Side chain replacements in a minibinder against a nuclear transport factor 2 family protein

The target is a nuclear transport factor 2 family protein from Paraburkholderia nemoris: MWIMLPMLGLTSPFASAECHGSRESNARSVALTFQEDFFNRHELAAGWRFLSSDYRQHNPNLPEGREPFIEFFSSYFSEHPEAHASVIRSAVDGDLVYVHVLFRSAPSDRGRAVVNIYRIRGKQIVEHWDVVQPVPAESRNANTMF

The starting binder has 83 residues: GKKASENGRKAKKIAIRIMKGLFKFYDDLDFTEEQKEEFLKYTKELNKIVKEAKNTSDLEEIERRFETIEKKAKKLIEKVAKR

Folding the sequences together gives this model.
Amino acid sequence: MWIMLPMLGLTSPFASAECHGSRESNARSVALTFQEDFFNRHELAAGWRFLSSDYRQHNPNLPEGREPFIEFFSSYFSEHPEAHASVIRSAVDGDLVYVHVLFRSAPSDRGRAVVNIYRIRGKQIVEHWDVVQPVPAESRNANTMF
Amino acid sequence: GKKASENGRKAKKIAIRIMKGLFKFYDDLDFTEEQKEEFLKYTKELNKIVKEAKNTSDLEEIERRFETIEKKAKKLIEKVAKR
């Protein structure tokens, strides 16, 4: 008689799915909260809160390390007080979070399509890559880049 | 206006200086979860001062508020370091 095992099997898949969903939801929450607090609210302390002390940067136009990253954007936000990253969508693959954003230096800026890729360890971001494509004035199709 | 915007820039510089000093210890010391929450609360208070500086002309009040928070954070660090 295996009736209870199928019932336990349902609870087991639910428990397993909840465990994976909780870890992925945690990683997504870390990345999205950092996006909002740092890039949209310009809260420089979010850089220390979310970026690890061993934070590694792969964008060749940004400096290595947590503090140099924060200092770079401190200057950037002073020059562009309305800079904003609109989150379009996100995805999670293991410990990586992919965040698709429209980044504008000002409301008048057509902006850049950016995919930020964050490696999450616990509640911190330890590594970052990105892919960047400027939004052109003209498109060969009727769709936006978003 | 313009003076409040300048105070906002000055407040950001002060906040960065304070944060750099405080975070030198945060990663190296063994904070409890409760102590981490208290430390991070102080960093959020520093950010609040920066945001409010955009709307005030009283730089001395801004600096006094920063000093108050910095002292509290340093006392927390000293307490953690003694453990």

All structures and binding outcomes here are computed predictions rather than measurements.

The first step puts methionine in place of the binder's Phe23, which rests on target Trp48, and arginine in place of Asp27, which forms a salt bridge with target Arg66. What is the expected affinity change?

Prediction: A decrease, so the starting design remains the reference, the best design so far. The variant has no reliable bound structure. Losing the ring and setting arginine against arginine could both hurt.

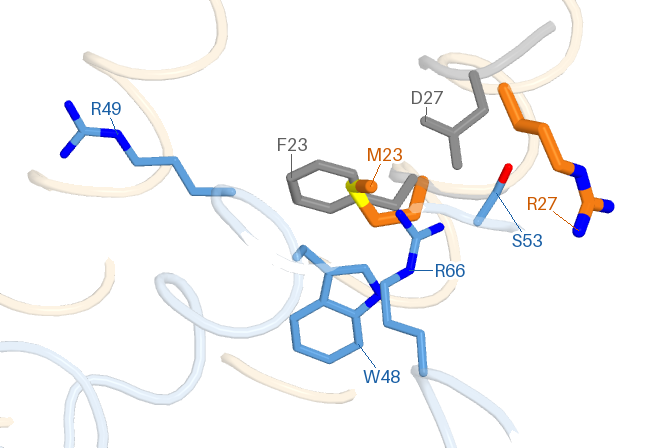
Methionine in place of Phe23 and arginine in place of Asp27, overlaid on the earlier pose, with old side chains gray, new ones orange, and target Trp48, Arg49, Ser53 and Arg66 blue. Only one of the repeated predictions is pictured each time, with dashes for its possible hydrogen bonds; the discussion ignores those that don't recur across predictions.

Next comes valine in place of the binder's Phe23, the partner of target Trp48, with isoleucine in place of Thr43, which grazes target Ala45. Is binding tighter, looser or the same?

Prediction: Looser. The binder cannot be placed with confidence. Valine may be too short to cover Trp48, though the isoleucine could also contribute.

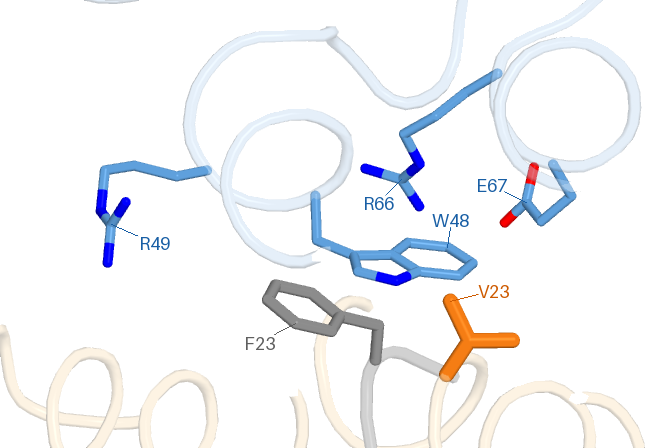
Valine in place of Phe23, near target Trp48, Arg49, Arg66 and Glu67.

The binder's Lys51 forms a salt bridge with target Glu43. Does arginine in place of Lys51 strengthen binding?

Prediction: No, binding stays about the same, and lysine remains. Arginine makes the same bridge, suggesting that either positive side chain serves.

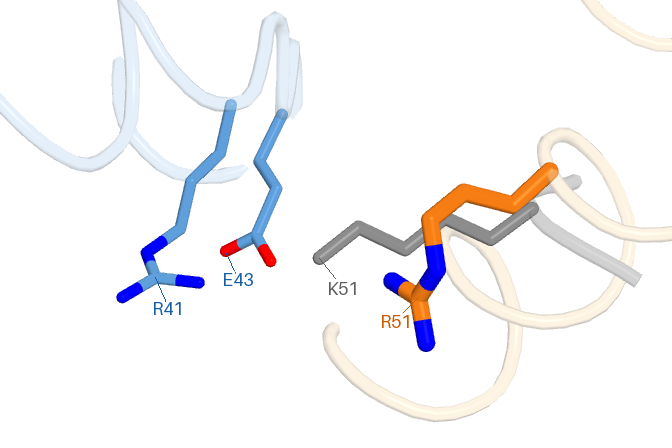
Arginine in place of Lys51, near target Arg41 and Glu43.

With glutamate in place of Phe23, the binder's ring against target Trp48, is the variant better, worse or tied?

Prediction: Worse. No dependable pose emerges. This lone replacement shows that position 23 matters, probably because a charged carboxylate is a poor substitute for a ring against tryptophan.

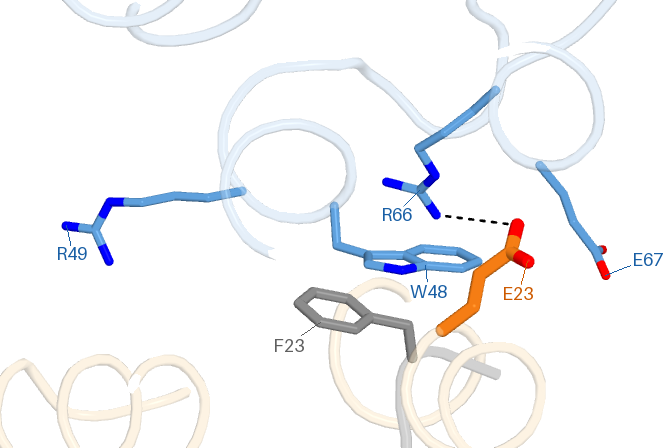
Glutamate in place of Phe23, near target Trp48, Arg49, Arg66 and Glu67.

The binder's Met19 lies against target Ala45 and Trp48. Does the design bind better with glutamine in place of Met19?

Prediction: No, worse. The bound arrangement is uncertain. Glutamine is similar in length, so the likely trouble is burying a polar amide on a nonpolar patch.

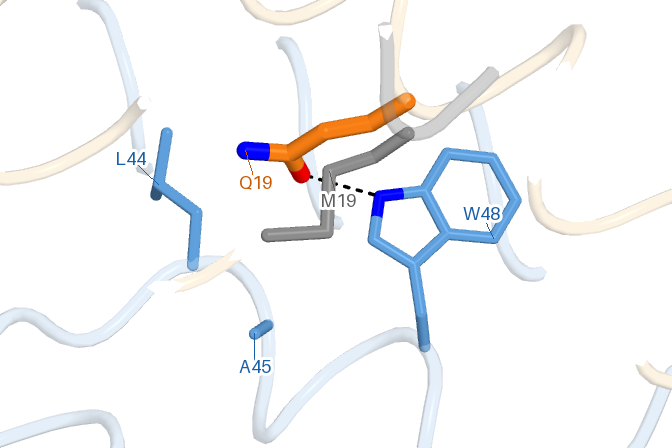
Glutamine in place of Met19, near target Leu44, Ala45 and Trp48.

The binder's Phe23 meets target Trp48, and its Asp27 pairs with target Arg66. How is affinity expected to change with leucine in place of Phe23 and serine in place of Asp27?

Prediction: It decreases, and no trustworthy pose is found. Leucine is nonpolar but lacks a flat ring, and serine cannot form a salt bridge; either loss might be responsible.

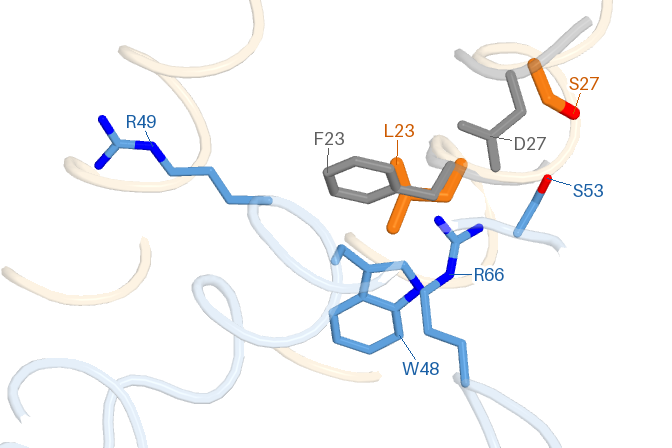
Leucine in place of Phe23 and serine in place of Asp27, overlaid on the earlier pose near target Trp48, Arg49, Ser53 and Arg66.

On the binder's second helix, Asn47 leans on target Glu43. Does aspartate in place of Asn47 leave binding tighter, looser or the same?

Prediction: Much tighter, and this variant becomes the reference. Asp47 touches target Glu43 and Ala45 and hydrogen bonds to the backbone of Leu44 and Ala45. Those two residues begin a target helix, where free backbone NH groups suit a negative side chain. That fit probably outweighs the like charge of nearby Glu43.

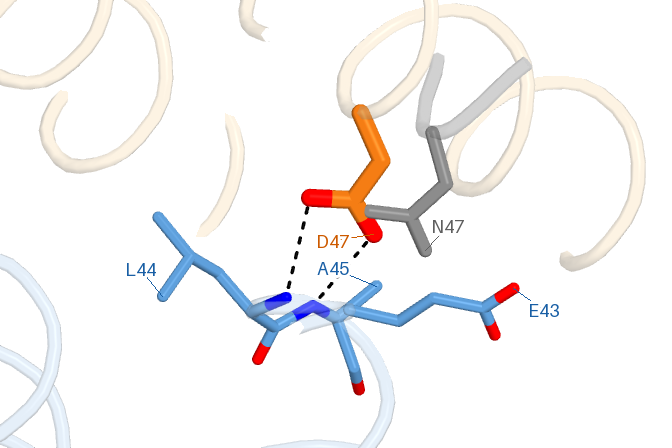
Aspartate in place of Asn47, near target Glu43, Leu44 and Ala45.

On the binder's first helix, Ile16 now contacts target Leu44, Trp48 and Glu71. Does phenylalanine in place of Ile16 strengthen binding?

Prediction: Yes, and Phe16 joins Asp47 in the reference. The ring lies against target Trp48, Glu67, Ile70 and Glu71, while binder Lys20 gains a salt bridge to Glu67. The larger side chain seems to fill the space between target helices more fully.

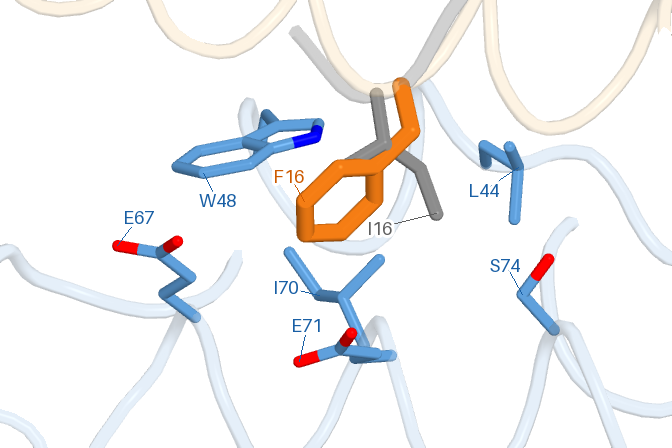
Phenylalanine in place of Ile16, near target Leu44, Trp48, Glu67, Ile70, Glu71 and Ser74.

The binder's Arg9 has no lasting contact with the target. Is lysine in place of Arg9 better, worse or a tie?

Prediction: A tie, so arginine stays. Lysine also finds no steady partner and keeps the charge, which likely explains the result.

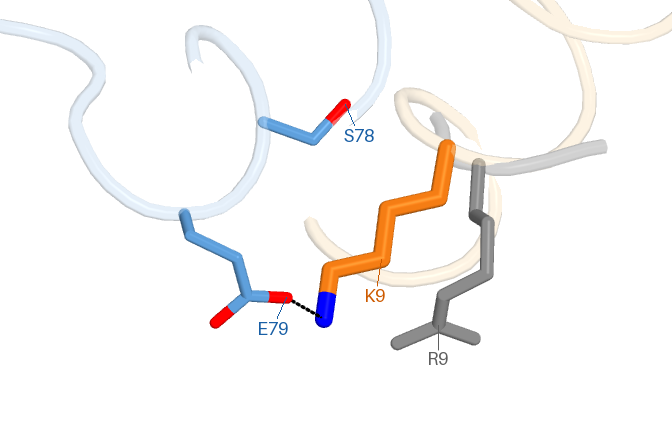
Lysine in place of Arg9, with target Ser78 and Glu79.

The binder's Leu40 rests on target Arg49, while its Lys54 has no steady target partner. Does it bind better with phenylalanine in place of Leu40 and arginine in place of Lys54?

Prediction: Yes, better, and both replacements enter the reference. Phe40 also rests on Arg49, and Arg54 makes no lasting contact. A ring may offer the target's arginine a broader face, but neither replacement is tested alone, so the credit cannot be assigned.

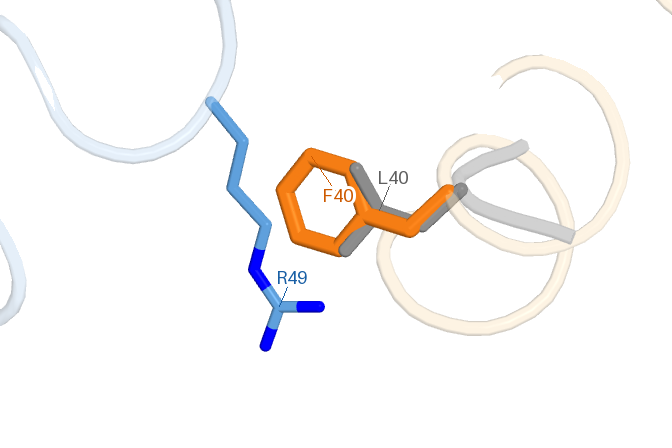
Phenylalanine in place of Leu40, beside target Arg49.

In this reference, binder Arg9 just brushes target Ser78. What affinity change is expected from lysine in place of Arg9 now?

Prediction: None to speak of, and the reference stands. Lysine brushes Ser78 just as lightly, so the position appears peripheral.

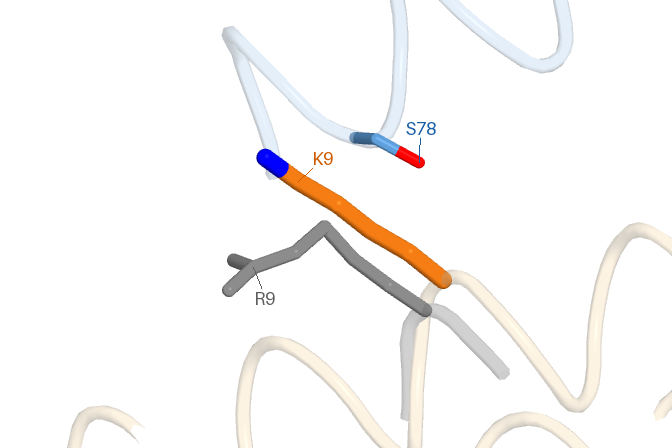
Lysine in place of Arg9, near target Ser78.

Binder Lys20 touches target Trp48 and forms a salt bridge with Glu67, while binder Phe40 covers target Arg49. With proline in place of Lys20 and glycine in place of Phe40, is binding tighter, looser or the same?

Prediction: Far looser, and neither is kept. Pro20 still touches Trp48, Gly40 has no steady contact, and the binder shifts. Its Phe16 gains target Ser74, but its Met19 leaves target Leu44, and its Asp27 and Lys44 lose their salt bridges to target Arg66 and Glu43, respectively. Proline and glycine both tend to destabilize helices, which may compound the loss of the side chains.

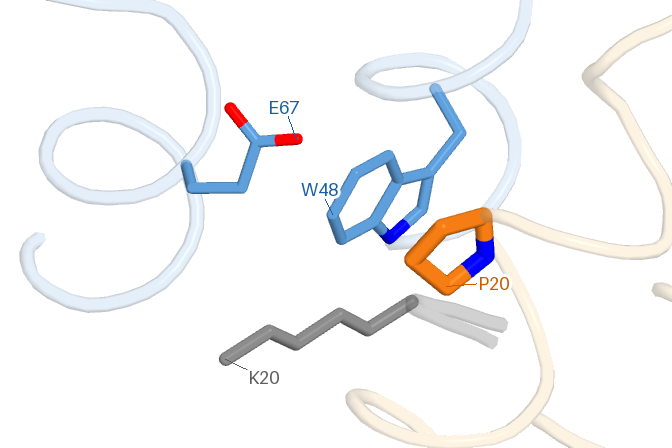
Proline in place of Lys20, near target Trp48 and Glu67.

Binder Lys12 touches target Ser74 and hydrogen bonds to Ser78, while binder Lys51 bonds to the backbone of target Arg41 and pairs with Glu43. Do methionine in place of Lys12 and glutamine in place of Lys51 strengthen binding?

Prediction: No, it stays about the same, and both lysines remain. Met12 meets target Leu44 and Ser74, while Gln51 only skims target Arg41 and His42. Binder Arg9 and Arg54 gain contacts with target Ser78 and Pro81. These may offset the losses, which include binder Phe16 on target Leu44, binder Phe23 on target Arg49, and the bridge from binder Lys20 to target Glu67.

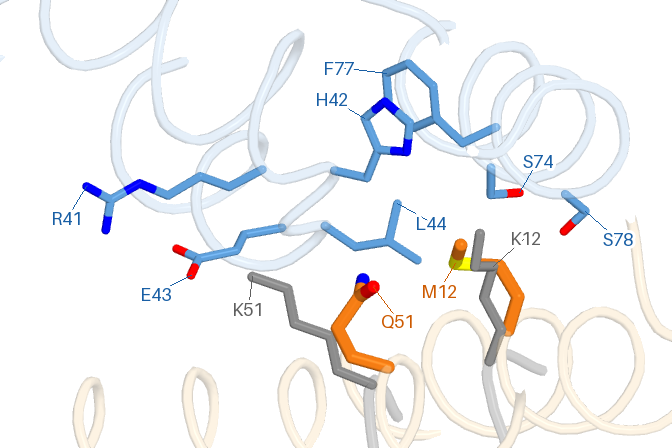
Methionine in place of Lys12 and glutamine in place of Lys51, near target Arg41, His42, Glu43, Leu44, Ser74 and Ser78.

Glu45, on the binder's second helix, holds no steady contact with the target. Is glutamine in place of Glu45 better, worse or a tie?

Prediction: A tie, leaving the reference unchanged. Glutamine is equally unengaged, so this charge seems to matter little.

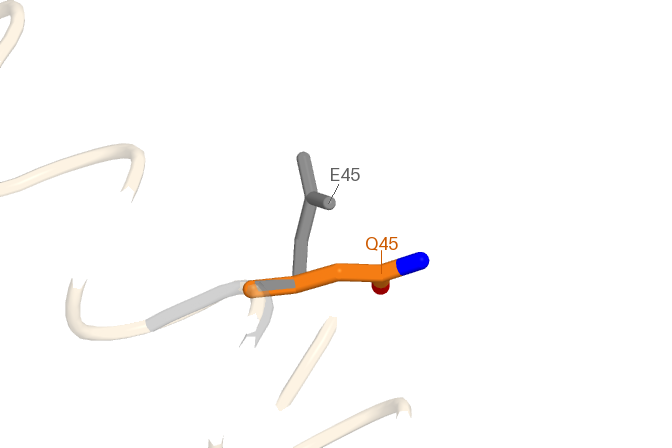
Glutamine in place of Glu45, with no target residue close enough to show.

Binder Lys12 contacts target Ser74 and Ser78, and binder Glu37 grazes target Arg49. Does the design bind better with tryptophan in place of Lys12 and aspartate in place of Glu37?

Prediction: No, about the same, and neither is carried forward. Trp12 spreads over target Glu71, Ser74 and Ser75 without the Ser78 hydrogen bond, Asp37 has no steady contact, and binder Phe16 loses target Leu44. Gains and losses plausibly cancel.

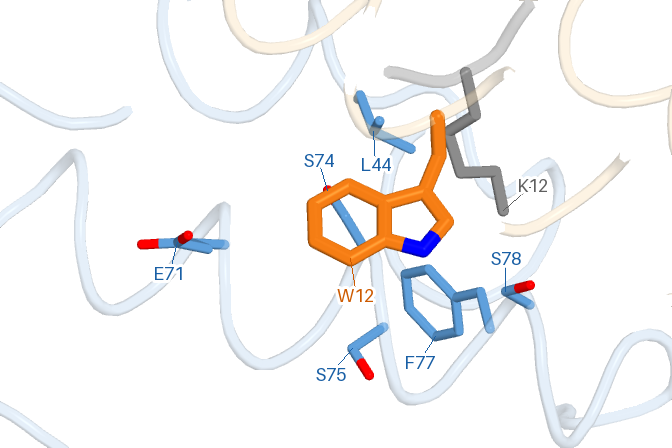
Tryptophan in place of Lys12, near target Leu44, Glu71, Ser74, Ser75 and Ser78.

What is the expected affinity change with only methionine in place of Lys12, the binder's contact with target Ser74 and Ser78?

Prediction: Essentially none, so lysine stays. Met12 lies against target Leu44 and Ser74, binder Arg9 settles on target Ser78, and binder Phe23 loses target Arg49. Nonpolar contact apparently substitutes for the hydrogen bond without net benefit.

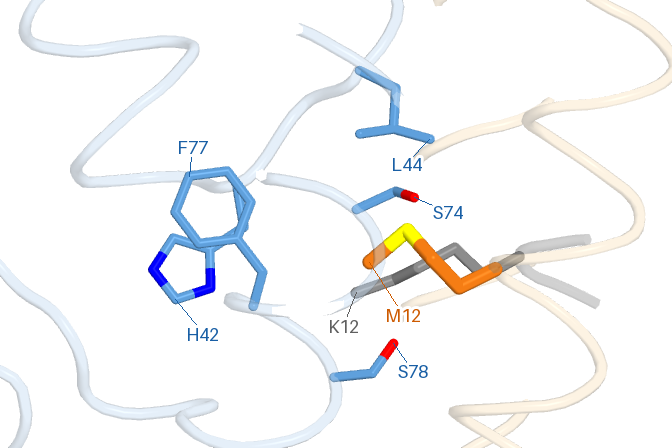
Methionine in place of Lys12, near target His42, Leu44, Ser74, Phe77 and Ser78.

The best design overall carries Phe16, Phe40, Asp47 and Arg54. It has a confidently modelled interface and is predicted to bind far better than the starting binder.

Its sequence is: GKKASENGRKAKKIAFRIMKGLFKFYDDLDFTEEQKEEFFKYTKELDKIVKEARNTSDLEEIERRFETIEKKAKKLIEKVAKR

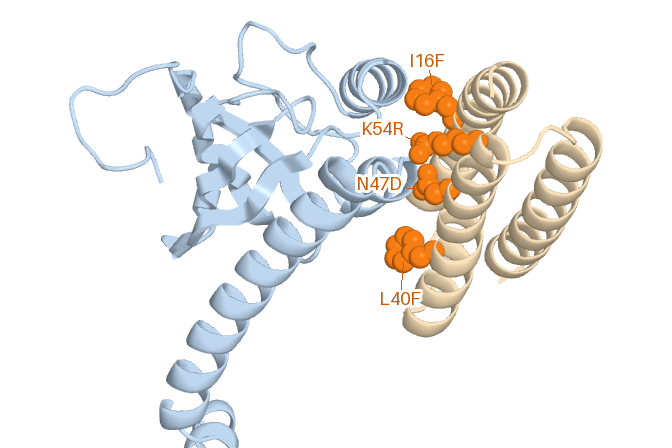
The final complex, with the target pale blue, the binder pale orange and the side chains that differ from the start as orange spheres.

The predictions favor a binder that surrounds target Trp48 and its neighbors with large nonpolar side chains: phenylalanine at 16, methionine at 19 and phenylalanine at 23. They strongly favor aspartate at binder position 47, where it can accept hydrogen bonds from the backbone of target Leu44 and Ala45. Phenylalanine at 40, against target Arg49, is favored in combination with arginine at 54.

Around this core, the favored design matches charges: binder Lys20 with target Glu67, binder Asp27 with target Arg66, binder Lys44 with target Asp37 and Glu43, and binder Lys51 with target Glu43. No single bridge is shown to be essential, and binder positions 9, 12, 37, 45 and 51 tolerate the replacements tried without predicted gain. The predictions argue against polar side chains at 19 or 23 and, on the evidence of paired replacements only, against smaller nonpolar residues at 23, giving up the negative charge at 27, and putting proline or glycine in the contacting helices.